The site on this DUF4166 domain-containing protein from Pseudomonadota posed a problem of fit. It consisted largely of leucines, isoleucines, prolines and aromatic rings, with arginine at its edge, and a binder had to cover this greasy surface with few polar groups to guide it.

The target sequence was: MTQSASLFQQAMGEEFGRLDAVLQRFHRLQGEHELEGRVQTGAPRTLLARLLGLALGTPRTAVEGEIHFELQASPDAETWTRIFPEQVMRSSMHLHQGGLVERLGPARLCFALRAVDGRLHMRLQRLYFLGIPCPGWLAPRIVAEETGVGQRLQFHIEAAVPLIGVVASYRGHLRLPEEKK

The starting design, a 64-residue helical minibinder, was: MTPEERYQNMRNFLLNYYPDKKELKEQIEIYRAIVEEIKKLGKDTGDFDLMLEVLEEVKREASQ

Structure prediction before any mutation:
């Protein structure tokens, strides 16, 4: 039996224990898991935002429907596959210098993670596109949050790039199985 | 990071991330369109010209 800390436990340290219980349950999962839920996506409104969405695999249409979520998790890395009603978005995560790094297609996003009133907040620290550091005037404003309500992990992601507009917009929830009583 | 290091980082990403040459060439066209549109925003950064150079070189290699 292993007591290895999950990727998110390692990234958050003591703050992990301040997350809502359902978030801790989700981020402690190891191995392969499938979850289901509901999602609402938004579409990019400019040509460049649509091109970026195409390159990144972020939602390109405005839909509401079921989301299927596949997790492959180890202490060293996680792969998240989000199956939206009309498209699939896959990303992977690992640690670098104590921070969480997400690779999404040509993008590498370095996040600092914090617990705020039980919620998970992810703050972008650095962004690389095609291995090239993103200049500051193109740095996106990112909302990336998770909250717990009952046995649901609620998520809210919004990413907007200056002068370009919204490149990613989706929110909803994943349902976790009820705990044994 | 030097210009040469940035050039090699981008080249290595493209060649390693896309082993299928057909897929690589398709993605290169998307990336070229993105960089060209970014350049139209008028902000000066030499990295965009470097990126276009790398995309063209890798496209030529993938076409051989």
């Amino acid at each position: 039996m292993t007591q290895s800390a999950s990727l998110f436990q390692q990234a958050m340290g003591e703050e992990f224990g301040r997350l809502d219980a359902v978030l801790q349950r989700f981020h402690r999962l190891q191995g392969e898991h499938e979850l289901e839920g509901r999602v609402q996506t938004g579409a990019p409104r400019t040509l460049l935002a649509r091109l970026l969405g195409l390159a990144l695999g972020t939602p390109r249409t405005a839909v509401e429907g079921e989301i299927h979520f596949e997790l492959q998790a180890s202490p060293d890395a996680e792969t998240w596959t989000r199956i939206f009603p009309e498209q699939v978005m896959r990303s992977s995560m690992h640690l670098h210098q104590g921070g969480l790094v997400e690779r999404l297609g040509p993008a590498r996003l370095c996040f600092a993670l914090r617990a705020v009133d039980g919620r998970l907040h992810m703050r972008l620290q650095r962004l690389y596109f095609l291995g090239i550091p993103c200049p500051g005037w193109l740095a996106p404003r990112i909302v990336a949050e998770e909250t717990g309500v009952g046995q649901r992990l609620q998520f809210h992601i919004e990413a907007a790039v200056p002068l370009i507009g919204v490149v990613a917009s989706y929110r909803g929830h994943l349902r976790l199985p009820e705990e044994k009583k | 990071m030097t210009p040469e290091e940035r050039y090699q980082n981008m080249r290595n990403f493209l060649l390693n991330y896309y082993p299928d040459k057909k897929e690589l060439k398709e993605q290169i066209e998307i990336y070229r369109a993105i960089v060209e549109e970014i350049k139209k925003l008028g902000k000066d950064t030499g990295d965009f010209d470097l990126m276009l150079e790398v995309l063209e070189e890798v496209k030529r290699e993938a076409s051989q």

Every structure and outcome here was computed, and none was measured in a laboratory. Each mutant was made from the working design, the best so far, and compared with it.

The first mutant combined Y31F and L41P in the binder's second helix. Y31 had rested on the target's A55, P106 and L130, and L41 on its W137, L163 and I164. The pair was predicted to impair binding severely. F31 kept the tyrosine's partners, whereas P41 held no lasting contact. Proline, which also disrupts helices, was the likelier culprit, though it was not tested alone.

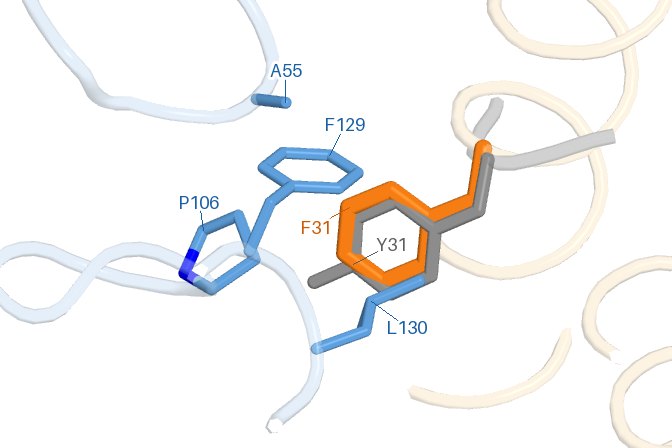
Y31F beside target A55, P106, F129 and L130, with the old side chain gray, the new one orange and target residues blue. In every panel, a dashed line is a polar contact in that particular model; the text counts only contacts that most of the models share.

R6V replaced a first-helix arginine lying against target I132. It was predicted to improve binding and entered the working design. Valine kept that contact, and the binder's M1 gained one with target P133. A small hydrocarbon probably suited this nonpolar loop better than a long, charged chain.

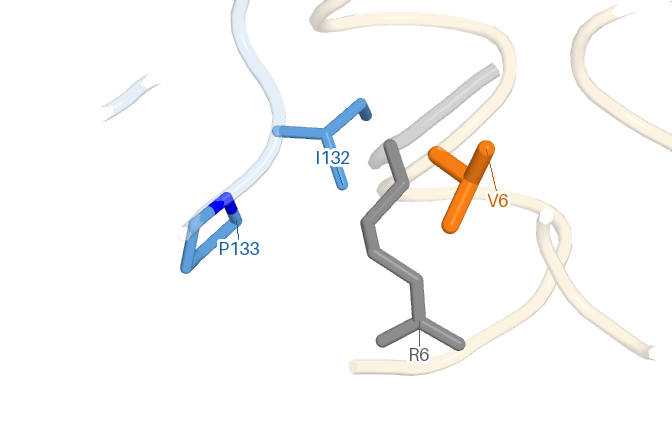
R6V with target I132 and P133.

E37Q and F48W came together. E37 had touched target L47 and L48, and F48, in the third helix, target W137. The mutant was predicted to be tolerated, without gain, and was set aside. Q37 retained only L48, while W48 lay against target P135 and L138, apparently trading one nonpolar contact for others.

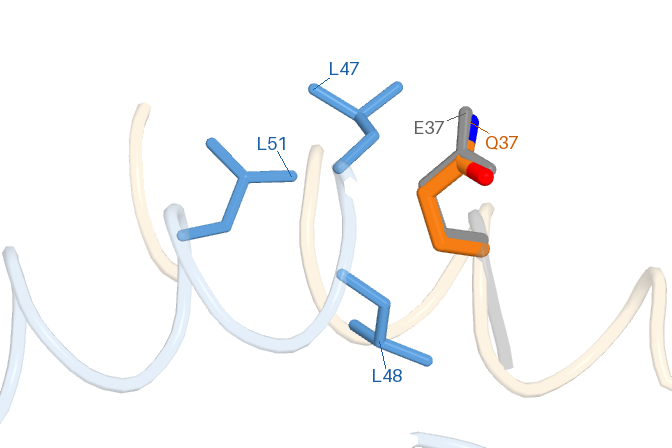
E37Q with target L47, L48 and L51.

M10T shortened a first-helix methionine that leaned on target L130. Predicted binding was essentially unchanged, so methionine stayed. Threonine hydrogen-bonded to the L130 backbone, perhaps making up for lost hydrophobic contact.

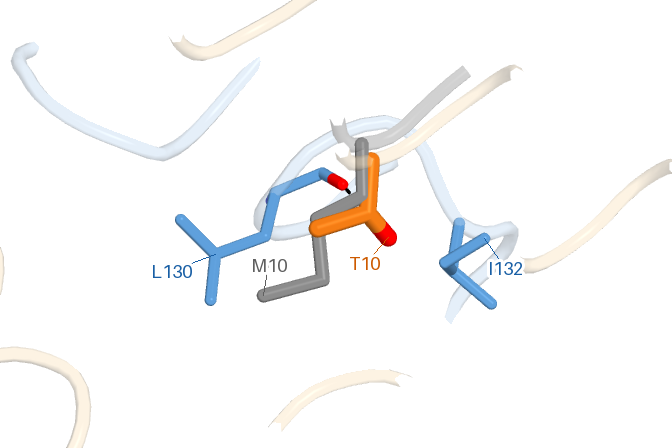
M10T with target L130 and I132.

M10Q put an amide in place of the same methionine beside L130. This was predicted to be damaging. Glutamine reached target L130 and I132 but lacked threonine's hydrogen bond, so its polar tip may have been sheltered from water without compensation.

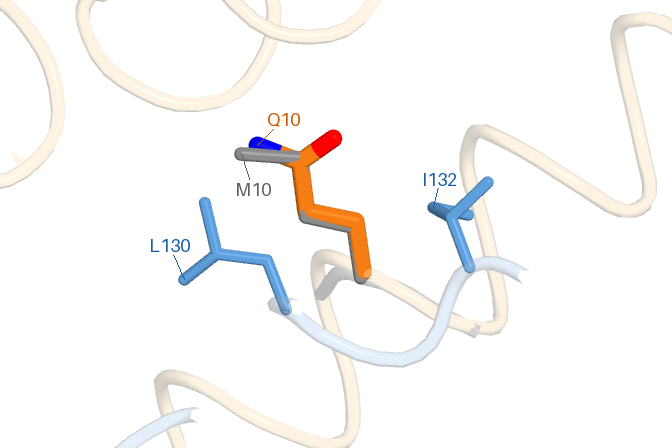
M10Q with target L130 and I132.

I30L altered a second-helix residue that met target L54 and A55. The change was predicted to be neutral and was not kept. Leucine added target L51 while the binder's A33 lost it, suggesting that contact had merely been redistributed.

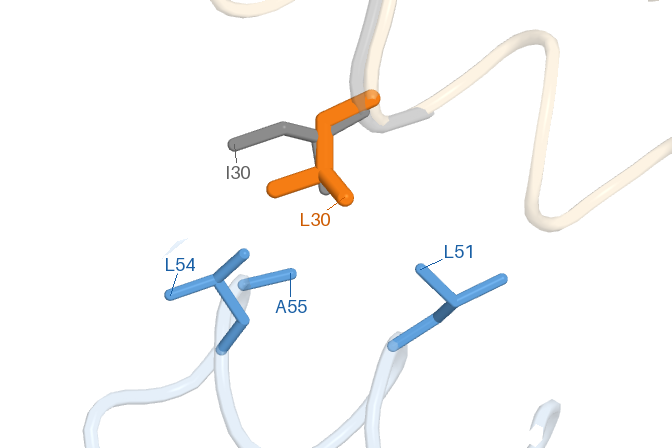
I30L with target L51, L54 and A55.

Next came I34L with E37R. I34 had nestled among target L48, L51, L52 and F129, and E37 against L47 and L48. A large loss of binding was predicted. L34 lost L48, R37 exchanged L47 for L51, and the binder's A33, I38 and K43 each lost a partner. Either the altered branching or the reversed charge could have unsettled the helix.

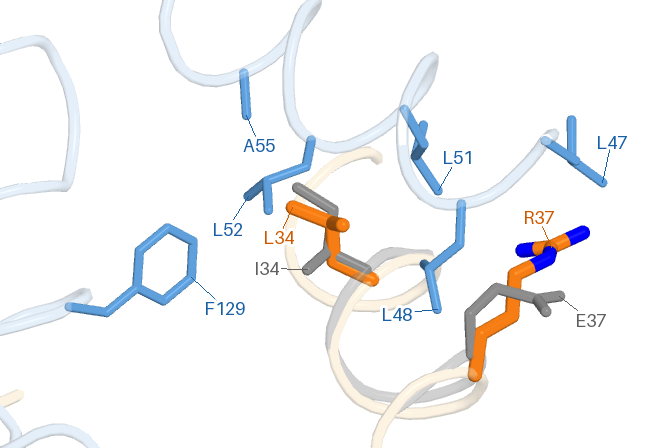
I34L and E37R with target L47, L48, L51, L52, A55 and F129.

Y31M removed the ring that covered target A55, P106 and L130. It was predicted to be tolerated but offered no advantage, and Y31 remained. Methionine still reached P106 and L130, so a flexible hydrophobic chain seemed sufficient here.

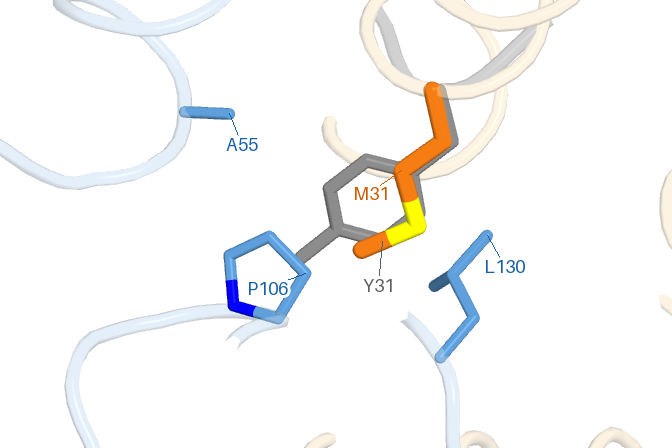
Y31M with target A55, P106 and L130.

M10Q returned with Y17E, replacing the methionine on target L130 and a first-helix tyrosine on target G105. Together they were predicted to leave binding about level and were not adopted. Q10 stayed on L130, and E17 formed salt bridges with target R103 and R108. Since M10Q alone had been unfavorable, this charge pairing plausibly repaid its cost.

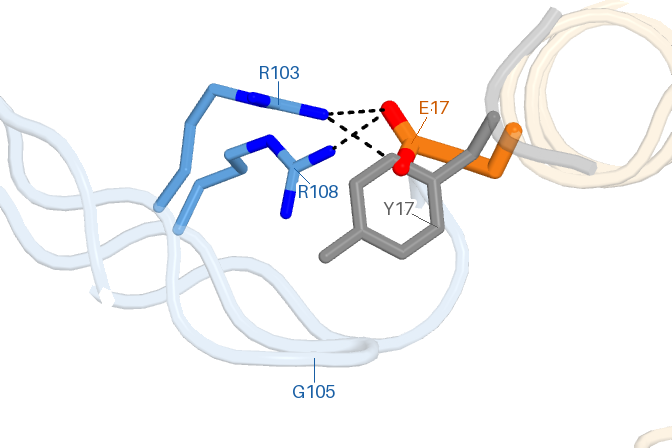
Y17E with target R103, G105 and R108.

N9D was paired with L41F. N9 had only grazed target L130, G131 and I132, while L41 engaged W137, L163 and I164. This mutant was predicted to impair binding. D9 merely brushed G131, F41 lost I164, and the binder's E37 lost target L47. The ring may have fitted poorly, although the new charge could also have contributed.

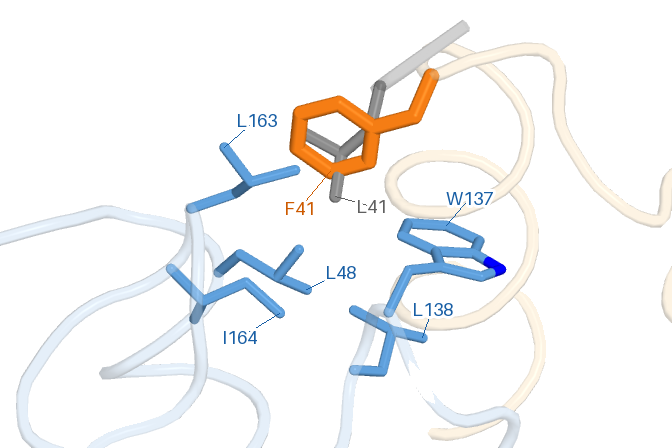
L41F with target L48, W137, L138, L163 and I164.

M10Y brought a ring to the methionine's place against target L130. The prediction was that it would be severely damaging. Tyrosine still touched L130, but the binder's F13 lost that residue and its F48 lost target W137. A bulky, rigid side chain probably crowded its neighbors.

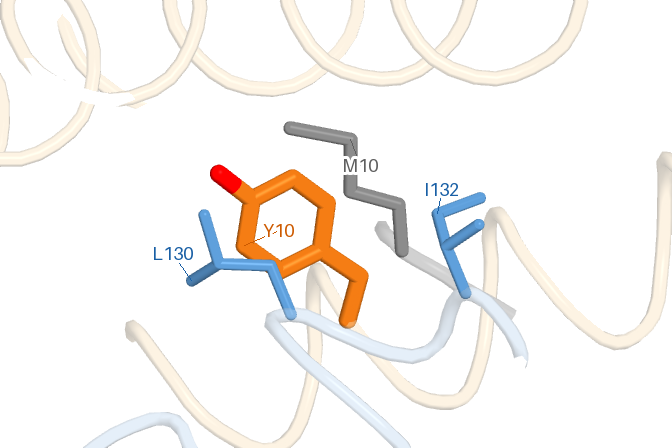
M10Y with target L130 and I132.

I38Y enlarged a second-helix residue seated against target L48 and L138. It was predicted to impair binding greatly, and the complex could not be modelled with confidence. No new contacts could be assigned, though the space may simply have been too small for tyrosine.

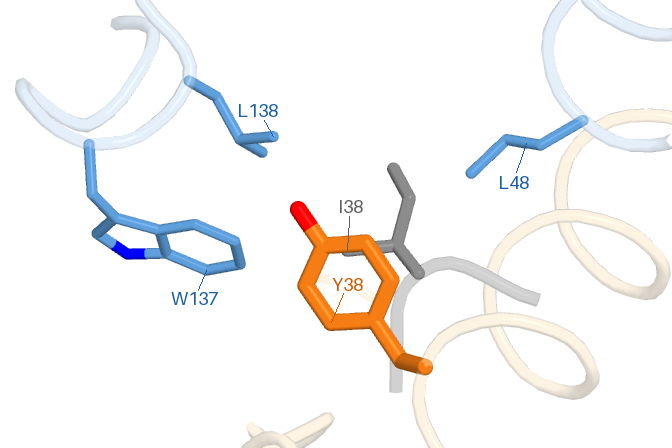
I38Y, laid onto the earlier design's pose, with target L48, W137 and L138.

L41I shifted the branch point of the leucine touching target W137, L163 and I164. Predicted binding hardly moved, and leucine was retained. Isoleucine preserved those partners, unlike proline or phenylalanine, consistent with a preference for a medium-sized aliphatic chain.

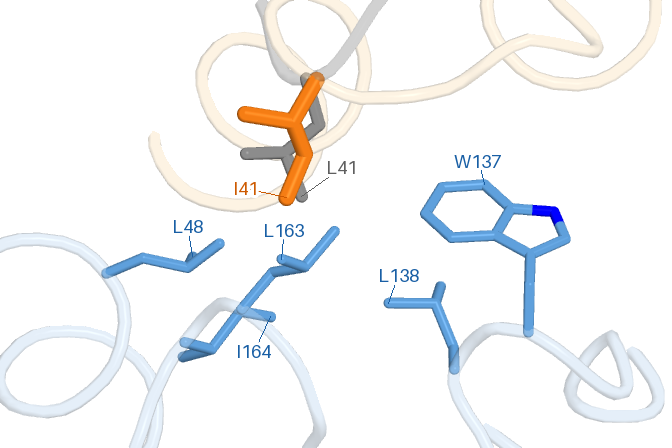
L41I with target L48, W137, L138, L163 and I164.

E37M took the charge from the residue lying along target L47 and L48. This was predicted to be damaging. Methionine kept both leucines, but the binder's I30 lost target A55 and its A33 lost target L51, while its first helix gained contacts. The contacts gave no clear explanation, but extra hydrophobicity evidently did not help.

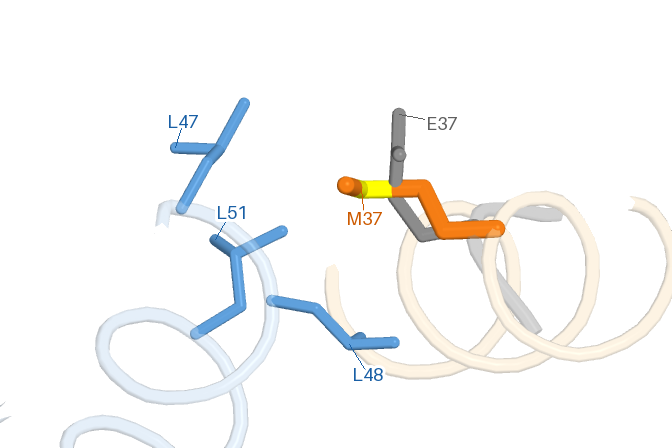
E37M with target L47, L48 and L51.

M1W enlarged the binder's terminal residue, which rested on target I132 and P133. It was predicted to be tolerated, no more, and was dropped. Tryptophan added target P135 and a hydrogen bond to the P133 backbone. Meanwhile the binder's I38 and M51 lost target L138 and I132, respectively, perhaps cancelling the gain.

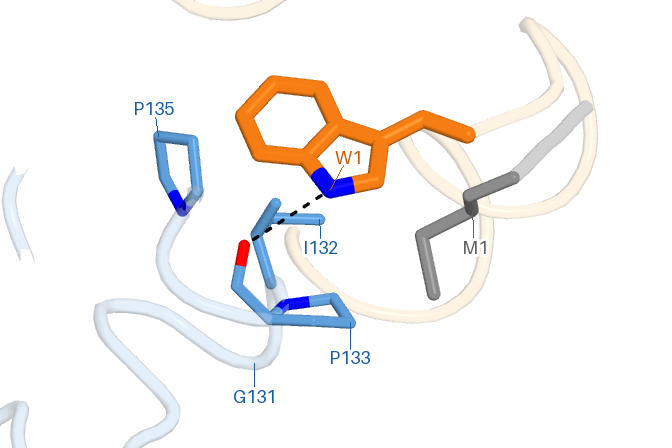
M1W with target G131, I132, P133 and P135.

L14W changed a first-helix leucine that only skimmed target L130. Binding was predicted to be impaired. Tryptophan made fuller contact with L130, as did the binder's L55, so lost contact was not the explanation. The large ring may have strained the binder's own core.

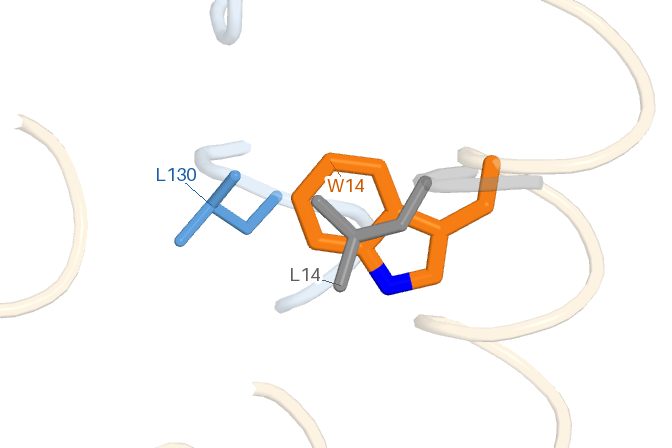
L14W with target L130.

A33L and V35N both lay in the second helix, where A33 touched target L51 and V35 had no persistent target partner. The combination was predicted to be advantageous and became the working design. L33 stayed on L51, and N35 remained off the target. The binder's Y31 gained target F129, its K43 gained L163, and its D44 made a backbone hydrogen bond to W137, while M10, I30 and I34 each lost a partner. Leucine may have covered L51 more fully, but neither change was tested separately.

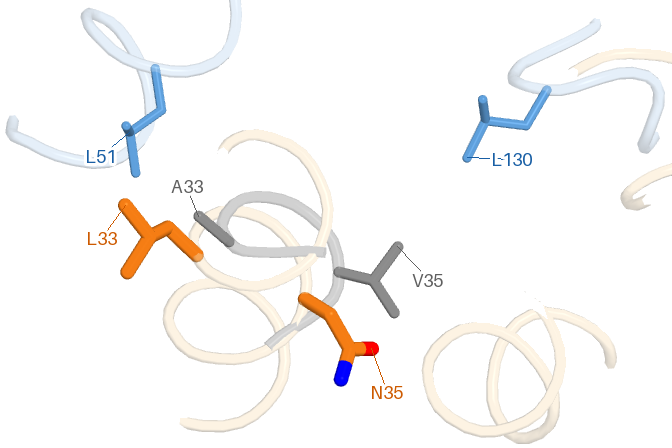
A33L and V35N with target L51 and L130.

M1I and K43L altered the terminus on target I132 and P133 and the loop lysine on target W137 and L163. They were predicted to be highly damaging. I1 scarcely reached its partners, L43 kept only W137, and the binder's L41 lost target W137 and I164. Shorter, branched chains may have lacked the reach at either position.

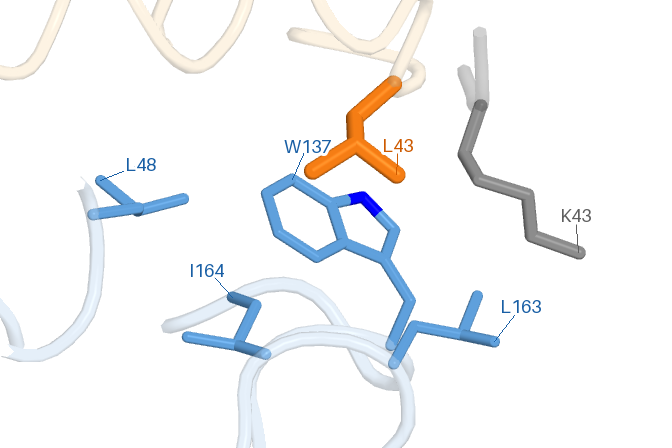
K43L with target L48, W137, L163 and I164.

The best design overall carried R6V, A33L and V35N. It was predicted to bind better than the start, with a confidently modelled interface.

Its sequence was: MTPEEVYQNMRNFLLNYYPDKKELKEQIEIYRLINEEIKKLGKDTGDFDLMLEVLEEVKREASQ

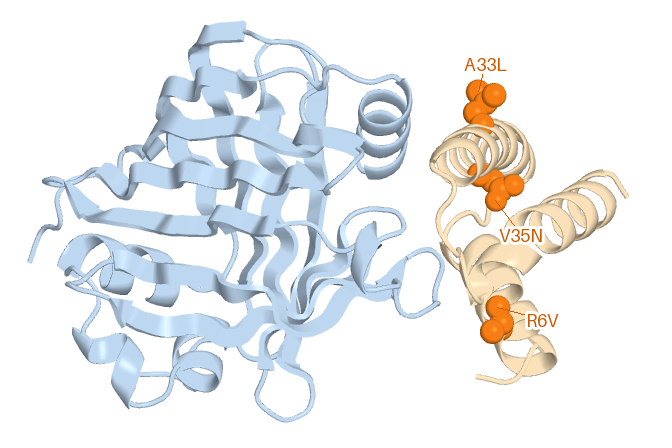
The final complex, with the target pale blue, the binder pale orange and side chains that differ from the start as orange spheres.

The predictions favored hydrophobic side chains of well-matched size. In the binder's second helix, I30, L33 and I34 covered the target's leucine-rich helix, while I38 and L41 met W137. Positions 30 and 41 accepted either leucine or isoleucine, and position 31 tyrosine or methionine against target P106 and L130. The target loop from L130 to P135 was covered by the binder's M1, V6, M10, F13, L14, F48 and M51, with valine preferred to arginine at 6 and methionine or threonine suiting 10. Polar residues had a place at the margins, where E37 and K43 were worth keeping and glutamate at 17 appeared to suit the target's arginines.

The predictions argued against large rings at binder positions 10, 14 and 38, methionine at 37 and glutamine alone at 10. Proline or phenylalanine at 41, and the pairs I34L with E37R and M1I with K43L, were also disfavored, although the individual blame in those double mutants remained uncertain.